The target is a pyridoxamine 5-phosphate oxidase-related FMN-binding protein from Desulfovibrionaceae.

Target sequence: MLETIRTLILSNDTCALATASDNQPHCSLMSYLPSADVGELYLLTSRSTKKYRNCLRNPSVSLLIDTRSRNANSAWAVSALTLEGESRQPATNEERERIKQEMVERLPHLARLAGHPDSEVLIVRLRSALLLDGVENSHFEAL

Starting sequence of the 64-residue minibinder: GEEEKEEKIKKVTEEFAEFLKALGVSQEQAEIKQDKFVEKIKKRTGNKKVEDIIFETFVEFDLI

Modelled complex:
Amino acid sequence: MLETIRTLILSNDTCALATASDNQPHCSLMSYLPSADVGELYLLTSRSTKKYRNCLRNPSVSLLIDTRSRNANSAWAVSALTLEGESRQPATNEERERIKQEMVERLPHLARLAGHPDSEVLIVRLRSALLLDGVENSHFEAL
Amino acid sequence: GEEEKEEKIKKVTEEFAEFLKALGVSQEQAEIKQDKFVEKIKKRTGNKKVEDIIFETFVEFDLI
């Protein structure tokens, strides 16, 4: 089951990101890149966004990876993966630029945005996963 | 100049469409959002660089 979760993370590059502060949630569609060991997800945001300010106040985040578009012709082949984790900022400029380079290489549509001085990397350390595999199956894994 | 700004806007419009496709947005919804994206860029004025206006518009659309 853990291998299935890792495969879904590695084979997708978009998610819905949920952040919150002051009892106010925010949800947005994001591109992501997993770290080499799949222990973290990298996302590109701006320092001026609600999601970024939420993460500064509350590092707890959730992400939904949804594969329904790949399985539109079969109700029984639906996979959805809810990930929970904690966000952080890069610790150094070297880490920030390394991650931006990796993100642009793998997600070239981010290139213009990653070059802007107000852009920022959000690093999410993954803590748990809930896999909905088909209509009636769900699987929880502590990560 | 003004010609350089219009060329940059045209190029960015194509990039916005590719960005939406990368996020899995349908062609129909991408066309609707593309029109609004271009309108917001064209309506912005002042001393800001076009590159900053483009970035801020992506932020306003919650794409970053």

Every structure and every effect described here comes from computational prediction, and none has been measured.

## Mutant 1: A22L/E51N

With A22L/E51N in place, predicted binding falls below that of the starting design, which serves as the reference. In binder helix 1, L22 rests against target H109 just as alanine does. In helix 3, E51 forms a salt bridge with target R112, whereas the neutral N51 stays close but offers only a hydrogen bond. The lost charge pairing is a plausible cause, although the two substitutions are not tested separately. Neither is kept.

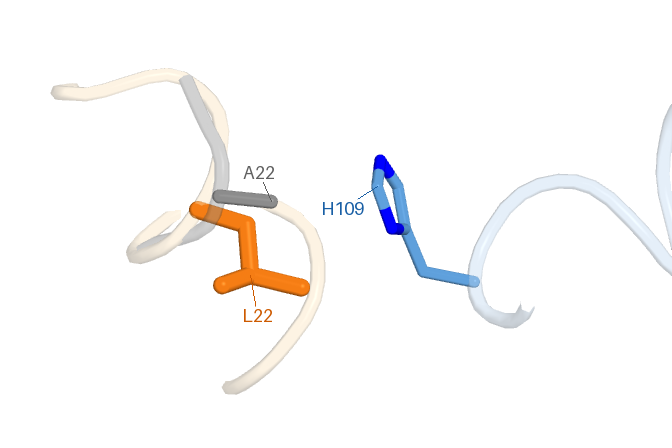
A22L beside target H109, with the old side chain in gray, the new one in orange and target residues in blue. The close-ups each come from a single predicted structure, whose polar contacts are dashed; the text follows the consensus of the predictions, so the two can differ.

## Mutant 2: G1S

Think of G1S as a neutral substitution for predicted binding. The binder's first residue lies in a loop and has no lasting contact with the target as either glycine or serine, so the added hydroxyl finds no partner there. The reference keeps G1.

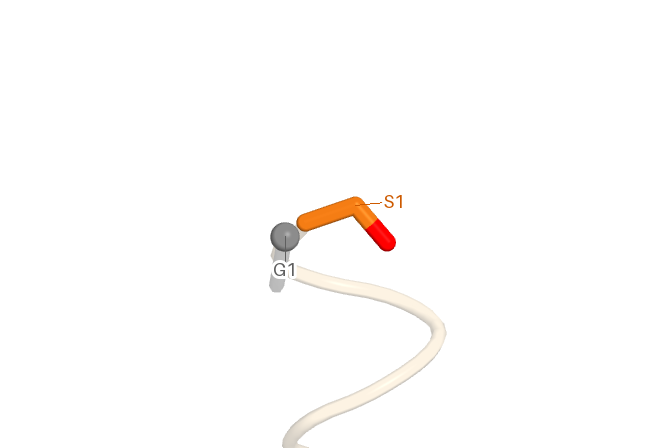
G1S, with no target residue near enough to be drawn.

## Mutant 3: L23Y/D52E

The binder with L23Y/D52E is predicted to underperform the reference. L23, in helix 1, lies against L29 and S31 on a target strand. Tyrosine keeps these neighbors, reaches target M30 and hydrogen bonds to both the side chain and backbone of S31. In helix 3, binder D52 hydrogen bonds to target H116, while the longer E52 merely leans on it. Either substitution could be responsible, and both are dropped. Additional contacts do not guarantee a better interface.

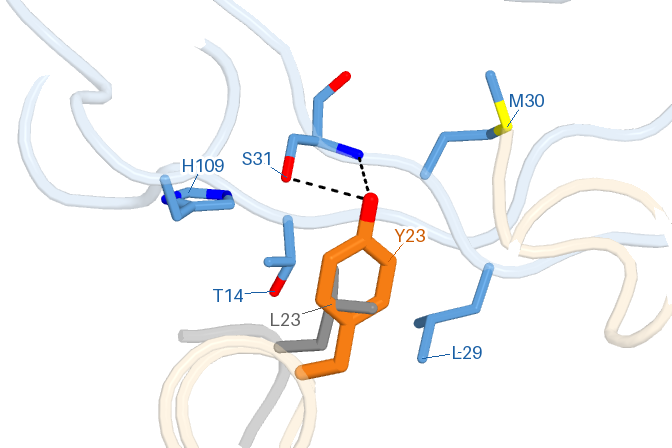
L23Y among target T14, L29, M30, S31 and H109.

## Mutant 4: F19W

Modelled binding after F19W is worse than that of the reference. F19 projects from binder helix 1 toward the helical target residues H109, L110 and L113, and tryptophan touches the same group. The contacts therefore do not explain the loss, though the larger ring may be harder to accommodate. F19 stays.

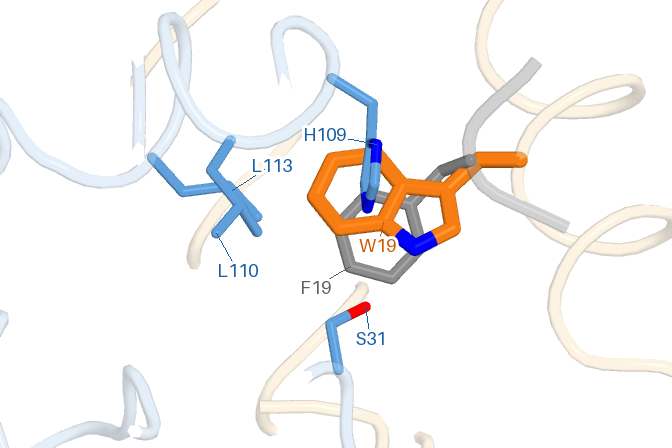
F19W near target S31, H109, L110 and L113.

## Mutant 5: F61M

With F61M in place, predicted binding rises. Position 61 is in binder helix 3, and neither phenylalanine nor methionine makes steady contact with the target. Any benefit is presumably indirect, perhaps through the way a flexible side chain settles within the binder. This mutant becomes the reference.

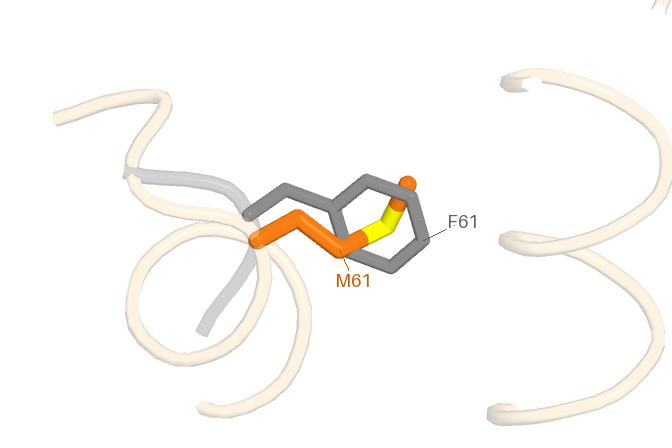
F61M, with no target residue within drawing range.

## Mutant 6: F55I

Think of F55I as a large downgrade to predicted binding. From binder helix 3, the ring of F55 spans target S46, L113, H116, D118 and S119. The shorter, branched isoleucine retains L113 and H116 and touches R112, but no longer reaches the others.

The surroundings shift too. Binder F19 loses target L113, and around target R112, binder E15 and I54 move in as K11 and V12 move away. The loss may reflect this wider rearrangement as well as the missing ring. The reference retains F55.

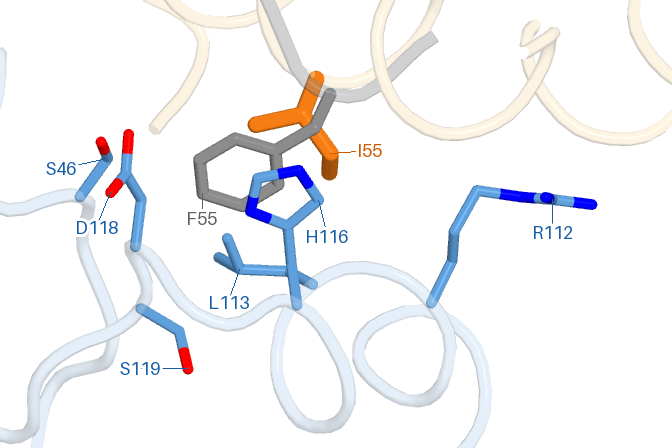
F55I among target S46, R112, L113, H116, D118 and S119.

## Mutant 7: L23H

The binder with L23H is expected to underperform the reference by a wide margin. Binder L23 makes a nonpolar contact with target L29. Histidine preserves it, adds target M30 and hydrogen bonds to the side chain and backbone of target S31, while binder V12 loses touch with target R112. As with tyrosine, new hydrogen bonds accompany a poorer result, suggesting that they do not repay the cost of taking a polar group out of water. Leucine stays.

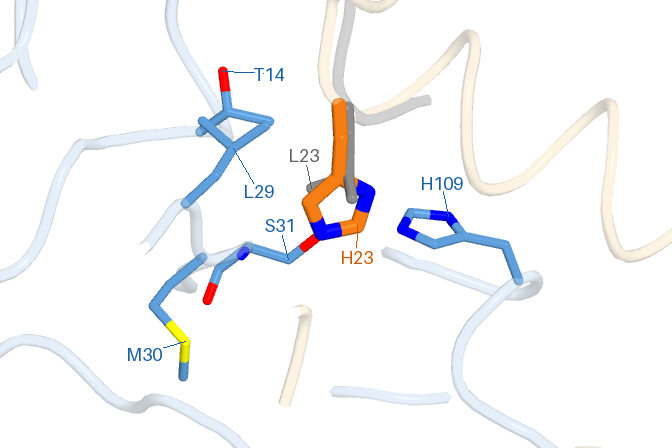
L23H beside target T14, L29, M30, S31 and H109.

## Mutant 8: V12Y/E51T

Predicted binding after V12Y/E51T is far worse than that of the reference. V12 in binder helix 1 sits against target R112, which the bulkier tyrosine only grazes. T51 gives up the glutamate's salt bridge and just brushes target R112 and H116, although binder E15 moves closer to the arginine. Both mutants that remove E51 fare poorly, which points to a role for its charge, but each carries a second substitution that could share the blame. The pair is discarded.

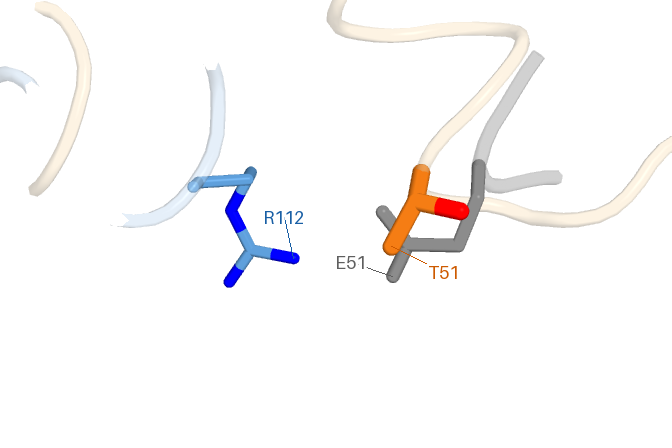
E51T next to target R112.

## Mutant 9: L23E

With L23E in place, computed binding falls sharply. Glutamate exchanges the leucine's contact with target L29 for hydrogen bonds to target S31 and H109. Farther off, binder I54 closes on target R112 while binder K11 and V12 withdraw. Every replacement tried at position 23 brings a polar group, and every such mutant loses ground, so this site appears to prefer a nonpolar side chain. L23 is retained.

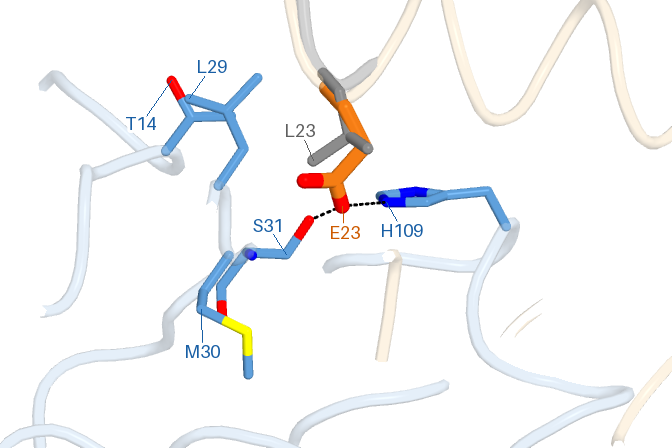
L23E near target T14, L29, M30, S31 and H109.

## Mutant 10: I54L

Think of I54L as making little difference to predicted binding. I54, in binder helix 3, only skims target R112, whereas leucine settles against both R112 and L113. Near the binder's C terminus, L63 gains contact with target L29 and I64 loses target L44. These changes may offset one another, and the reference keeps I54.

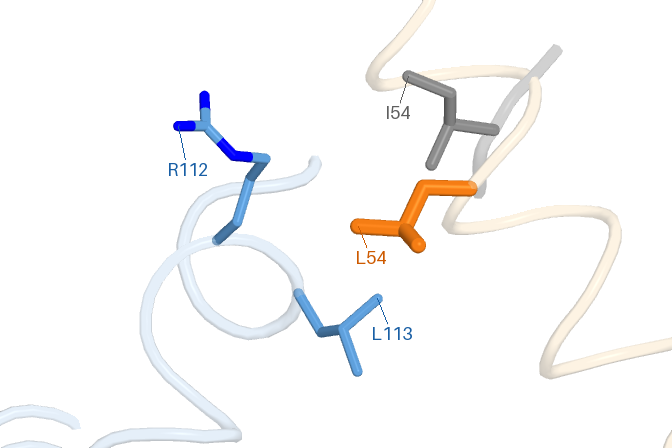
I54L beside target R112 and L113.

## Mutant 11: F58Y

The binder with F58Y is predicted to outbind the reference. Both rings extend from helix 3 to target L113, and the new hydroxyl forms no hydrogen bond with the target. Binder V12 and K11 both move away from target R112, the latter relieving a close approach of positive charges. That relief also occurs in mutants that do much worse, so the contacts give no clear explanation. Y58 joins M61 in the new reference.

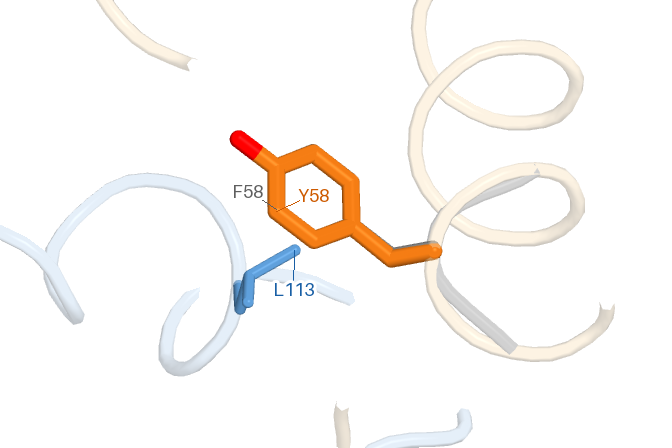
F58Y against target L113.

## Mutant 12: F19H/Q34I

Predicted binding after F19H/Q34I is better than that of the reference. Binder H19 keeps target H109 but gives up the phenylalanine's contacts with L110 and L113. Position 34, in binder helix 2, stays clear of the target as either residue. Meanwhile, binder L23 loses target S31, and binder K11 returns to the vicinity of target R112.

Nothing in these contacts accounts for the gain. A smaller ring may suit position 19, consistent with the result for tryptophan, or I34 may steady the binder's fold. The credit cannot be divided, and both substitutions enter the reference.

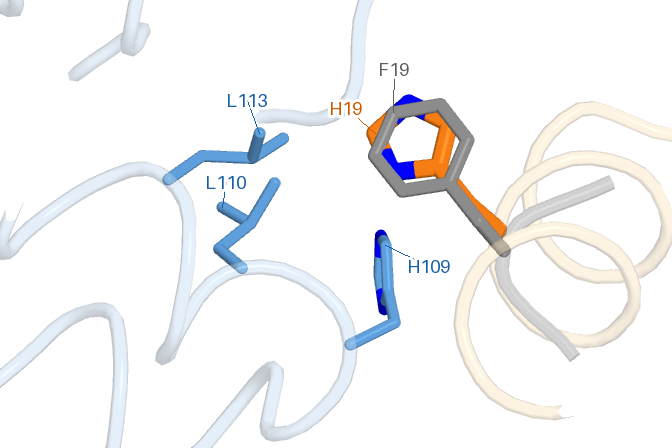
F19H near target H109, L110 and L113.

## Mutant 13: V59A

With V59A in place, modelled binding stays about level. V59 in binder helix 3 touches T49 in a target loop, while alanine makes only glancing contact with target S46, S48 and T49. Binder I64 shifts from target L44 toward S46. The valine's bulk seems to contribute little, but removing it brings no advantage, so V59 remains.

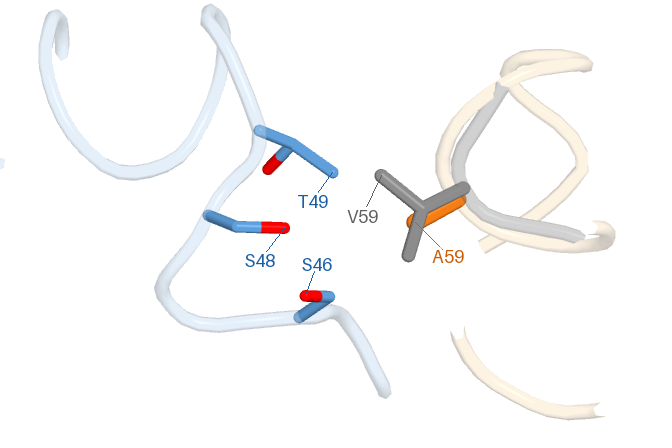
V59A beside target S46, S48 and T49.

## Mutant 14: F55I

Think of F55I, now made in a reference carrying F58Y and F19H/Q34I, as roughly neutral for predicted binding. Isoleucine again holds target L113 and H116 while losing S46, D118 and S119. This time, however, the binder's other contacts are undisturbed.

Since the same local contacts disappear here and in mutant 6, their loss alone cannot explain the earlier large drop. The intervening substitutions apparently make the binder more tolerant, though it is unclear which of them does so. The reference still keeps F55.

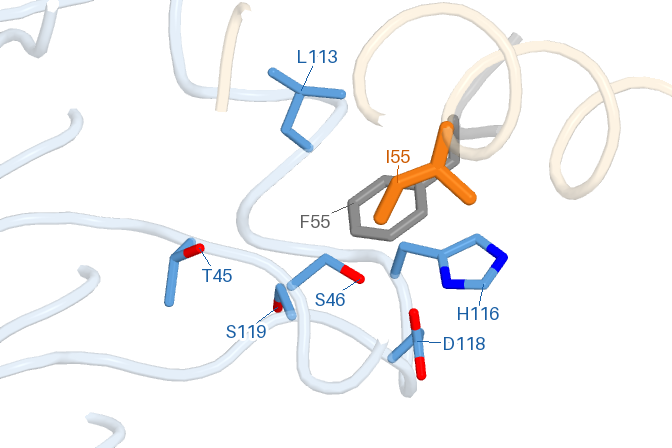
F55I among target T45, S46, L113, H116, D118 and S119.

## Mutant 15: K40I

The binder with K40I is expected to roughly match the reference. Position 40 lies in helix 2, with no persistent target contact before or after. Binder D62 loses its hydrogen bond to target H26 without an evident penalty, which suggests that this bond is dispensable. The substitution is not adopted.

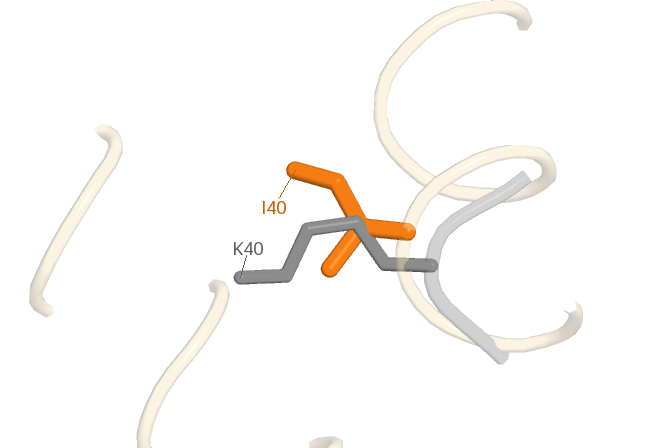
K40I, with no target residue close enough to appear.

## Mutant 16: F55Y/D62N

Computed binding after F55Y/D62N is much worse than that of the reference. Binder Y55 keeps the phenylalanine's contacts and adds hydrogen bonds to target S46 and the backbone of S119. In the binder's terminal loop, D62 has a salt bridge to target K51 and a hydrogen bond to target H26. N62 instead hydrogen bonds to target K51 and the backbone of C27, and touches S28. Binder I54 also slips off target R112.

Mutant 15 tolerates losing the H26 bond, so the missing salt bridge and the burial of the tyrosine hydroxyl are likelier causes. This mutant cannot distinguish them, and neither substitution is kept.

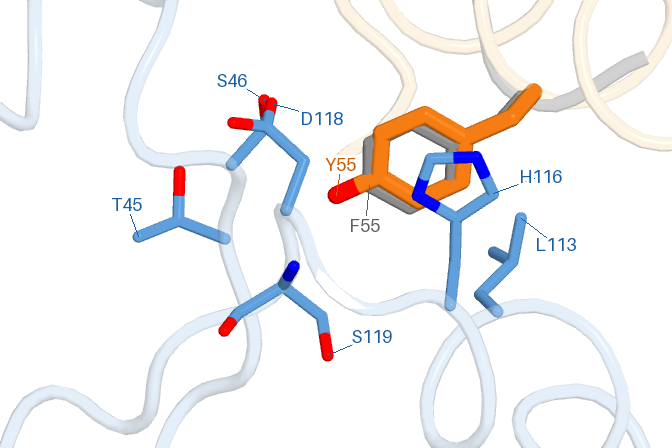
F55Y among target T45, S46, L113, H116, D118 and S119.

## Mutant 17: E15M

With E15M in place, predicted binding falls steeply. E15 in binder helix 1 forms a salt bridge with target R112. Methionine can lie along the arginine but cannot balance its charge. Binder K8 and K11 move away from R112, yet easing that repulsion does not rescue the mutant. Because the substitution is made alone, it is the clearest evidence that R112 favors an acidic partner. E15 stays.

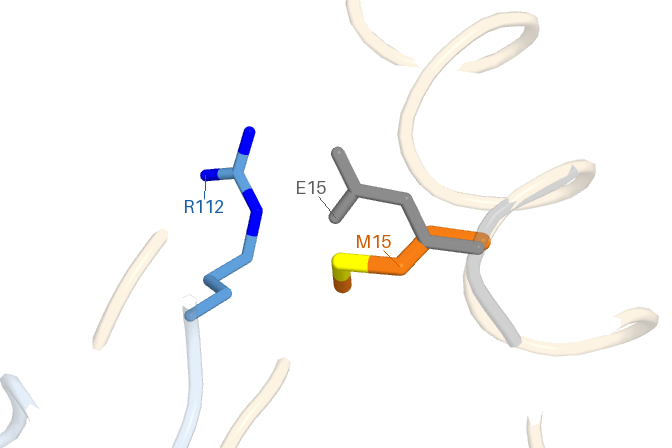
E15M next to target R112.

## Mutant 18: V59T

Think of V59T as leaving predicted binding essentially unchanged. Threonine resembles valine in shape but carries a hydroxyl, and it trades the contact with target T49 for a contact and hydrogen bond with target S46. Together with V59A, this suggests that binder position 59 accepts small side chains, polar or not. The reference keeps V59.

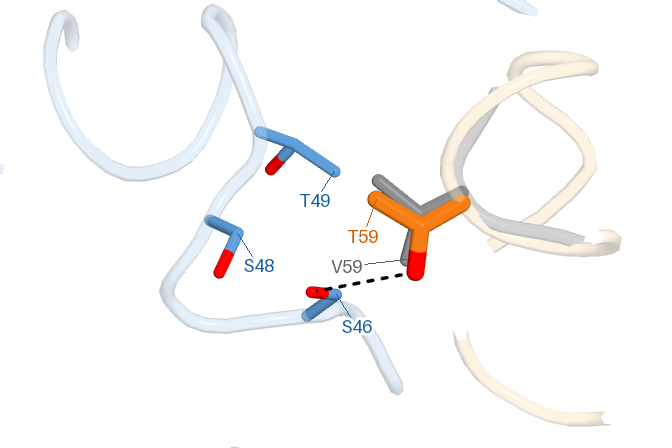
V59T beside target S46, S48 and T49.

## The resulting binder

The best design overall is mutant 12, which carries F19H/Q34I/F58Y/F61M. It is predicted to bind far better than the starting design, and its interface is modelled with confidence.

Final sequence: GEEEKEEKIKKVTEEFAEHLKALGVSQEQAEIKIDKFVEKIKKRTGNKKVEDIIFETYVEMDLI

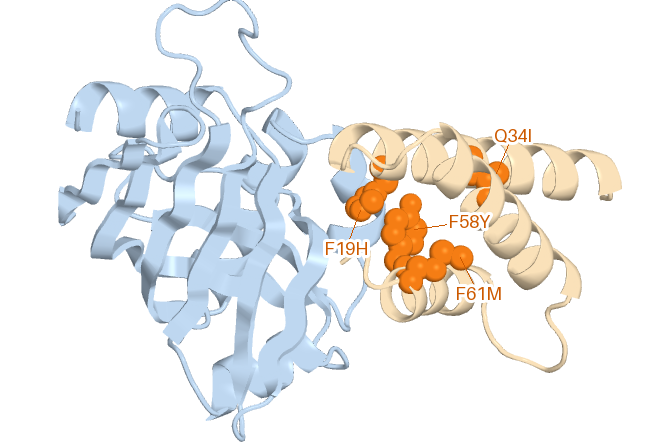
The whole final complex, with the target in pale blue, the binder in pale orange and the side chains that differ from the start as orange spheres.

## What the target favors

The predictions favor a binder that meets the target's positive charges with acidic side chains. Binder E15 and E51 both pair with target R112, and binder D62 pairs with target K51. The case for E15 is direct, whereas those for E51 and D62 rest on double mutants.

Between these charges, the models favor nonpolar and aromatic surfaces. Binder F55, Y58 and I64 gather around target L113, and I64, never varied, also contacts target L44 and T45 and forms a backbone hydrogen bond with target K51. Phenylalanine is the safer choice at binder position 55, since isoleucine is tolerated in only one of two backgrounds. Binder L23 supplies a nonpolar partner for target L29 and M30. Binder A22 and H19 face target H109, with histidine supported only in combination with I34, while binder D52 hydrogen bonds to target H116. Positions 54 and 59 allow modest variation, and M61 shows that a residue away from the interface can still improve predicted binding.

The predictions argue against removing the acidic partners of target R112, enlarging binder position 19 to tryptophan, or placing polar groups at binder position 23. Above all, they give no support to trading a salt bridge or a well-fitted nonpolar contact for extra hydrogen bonds.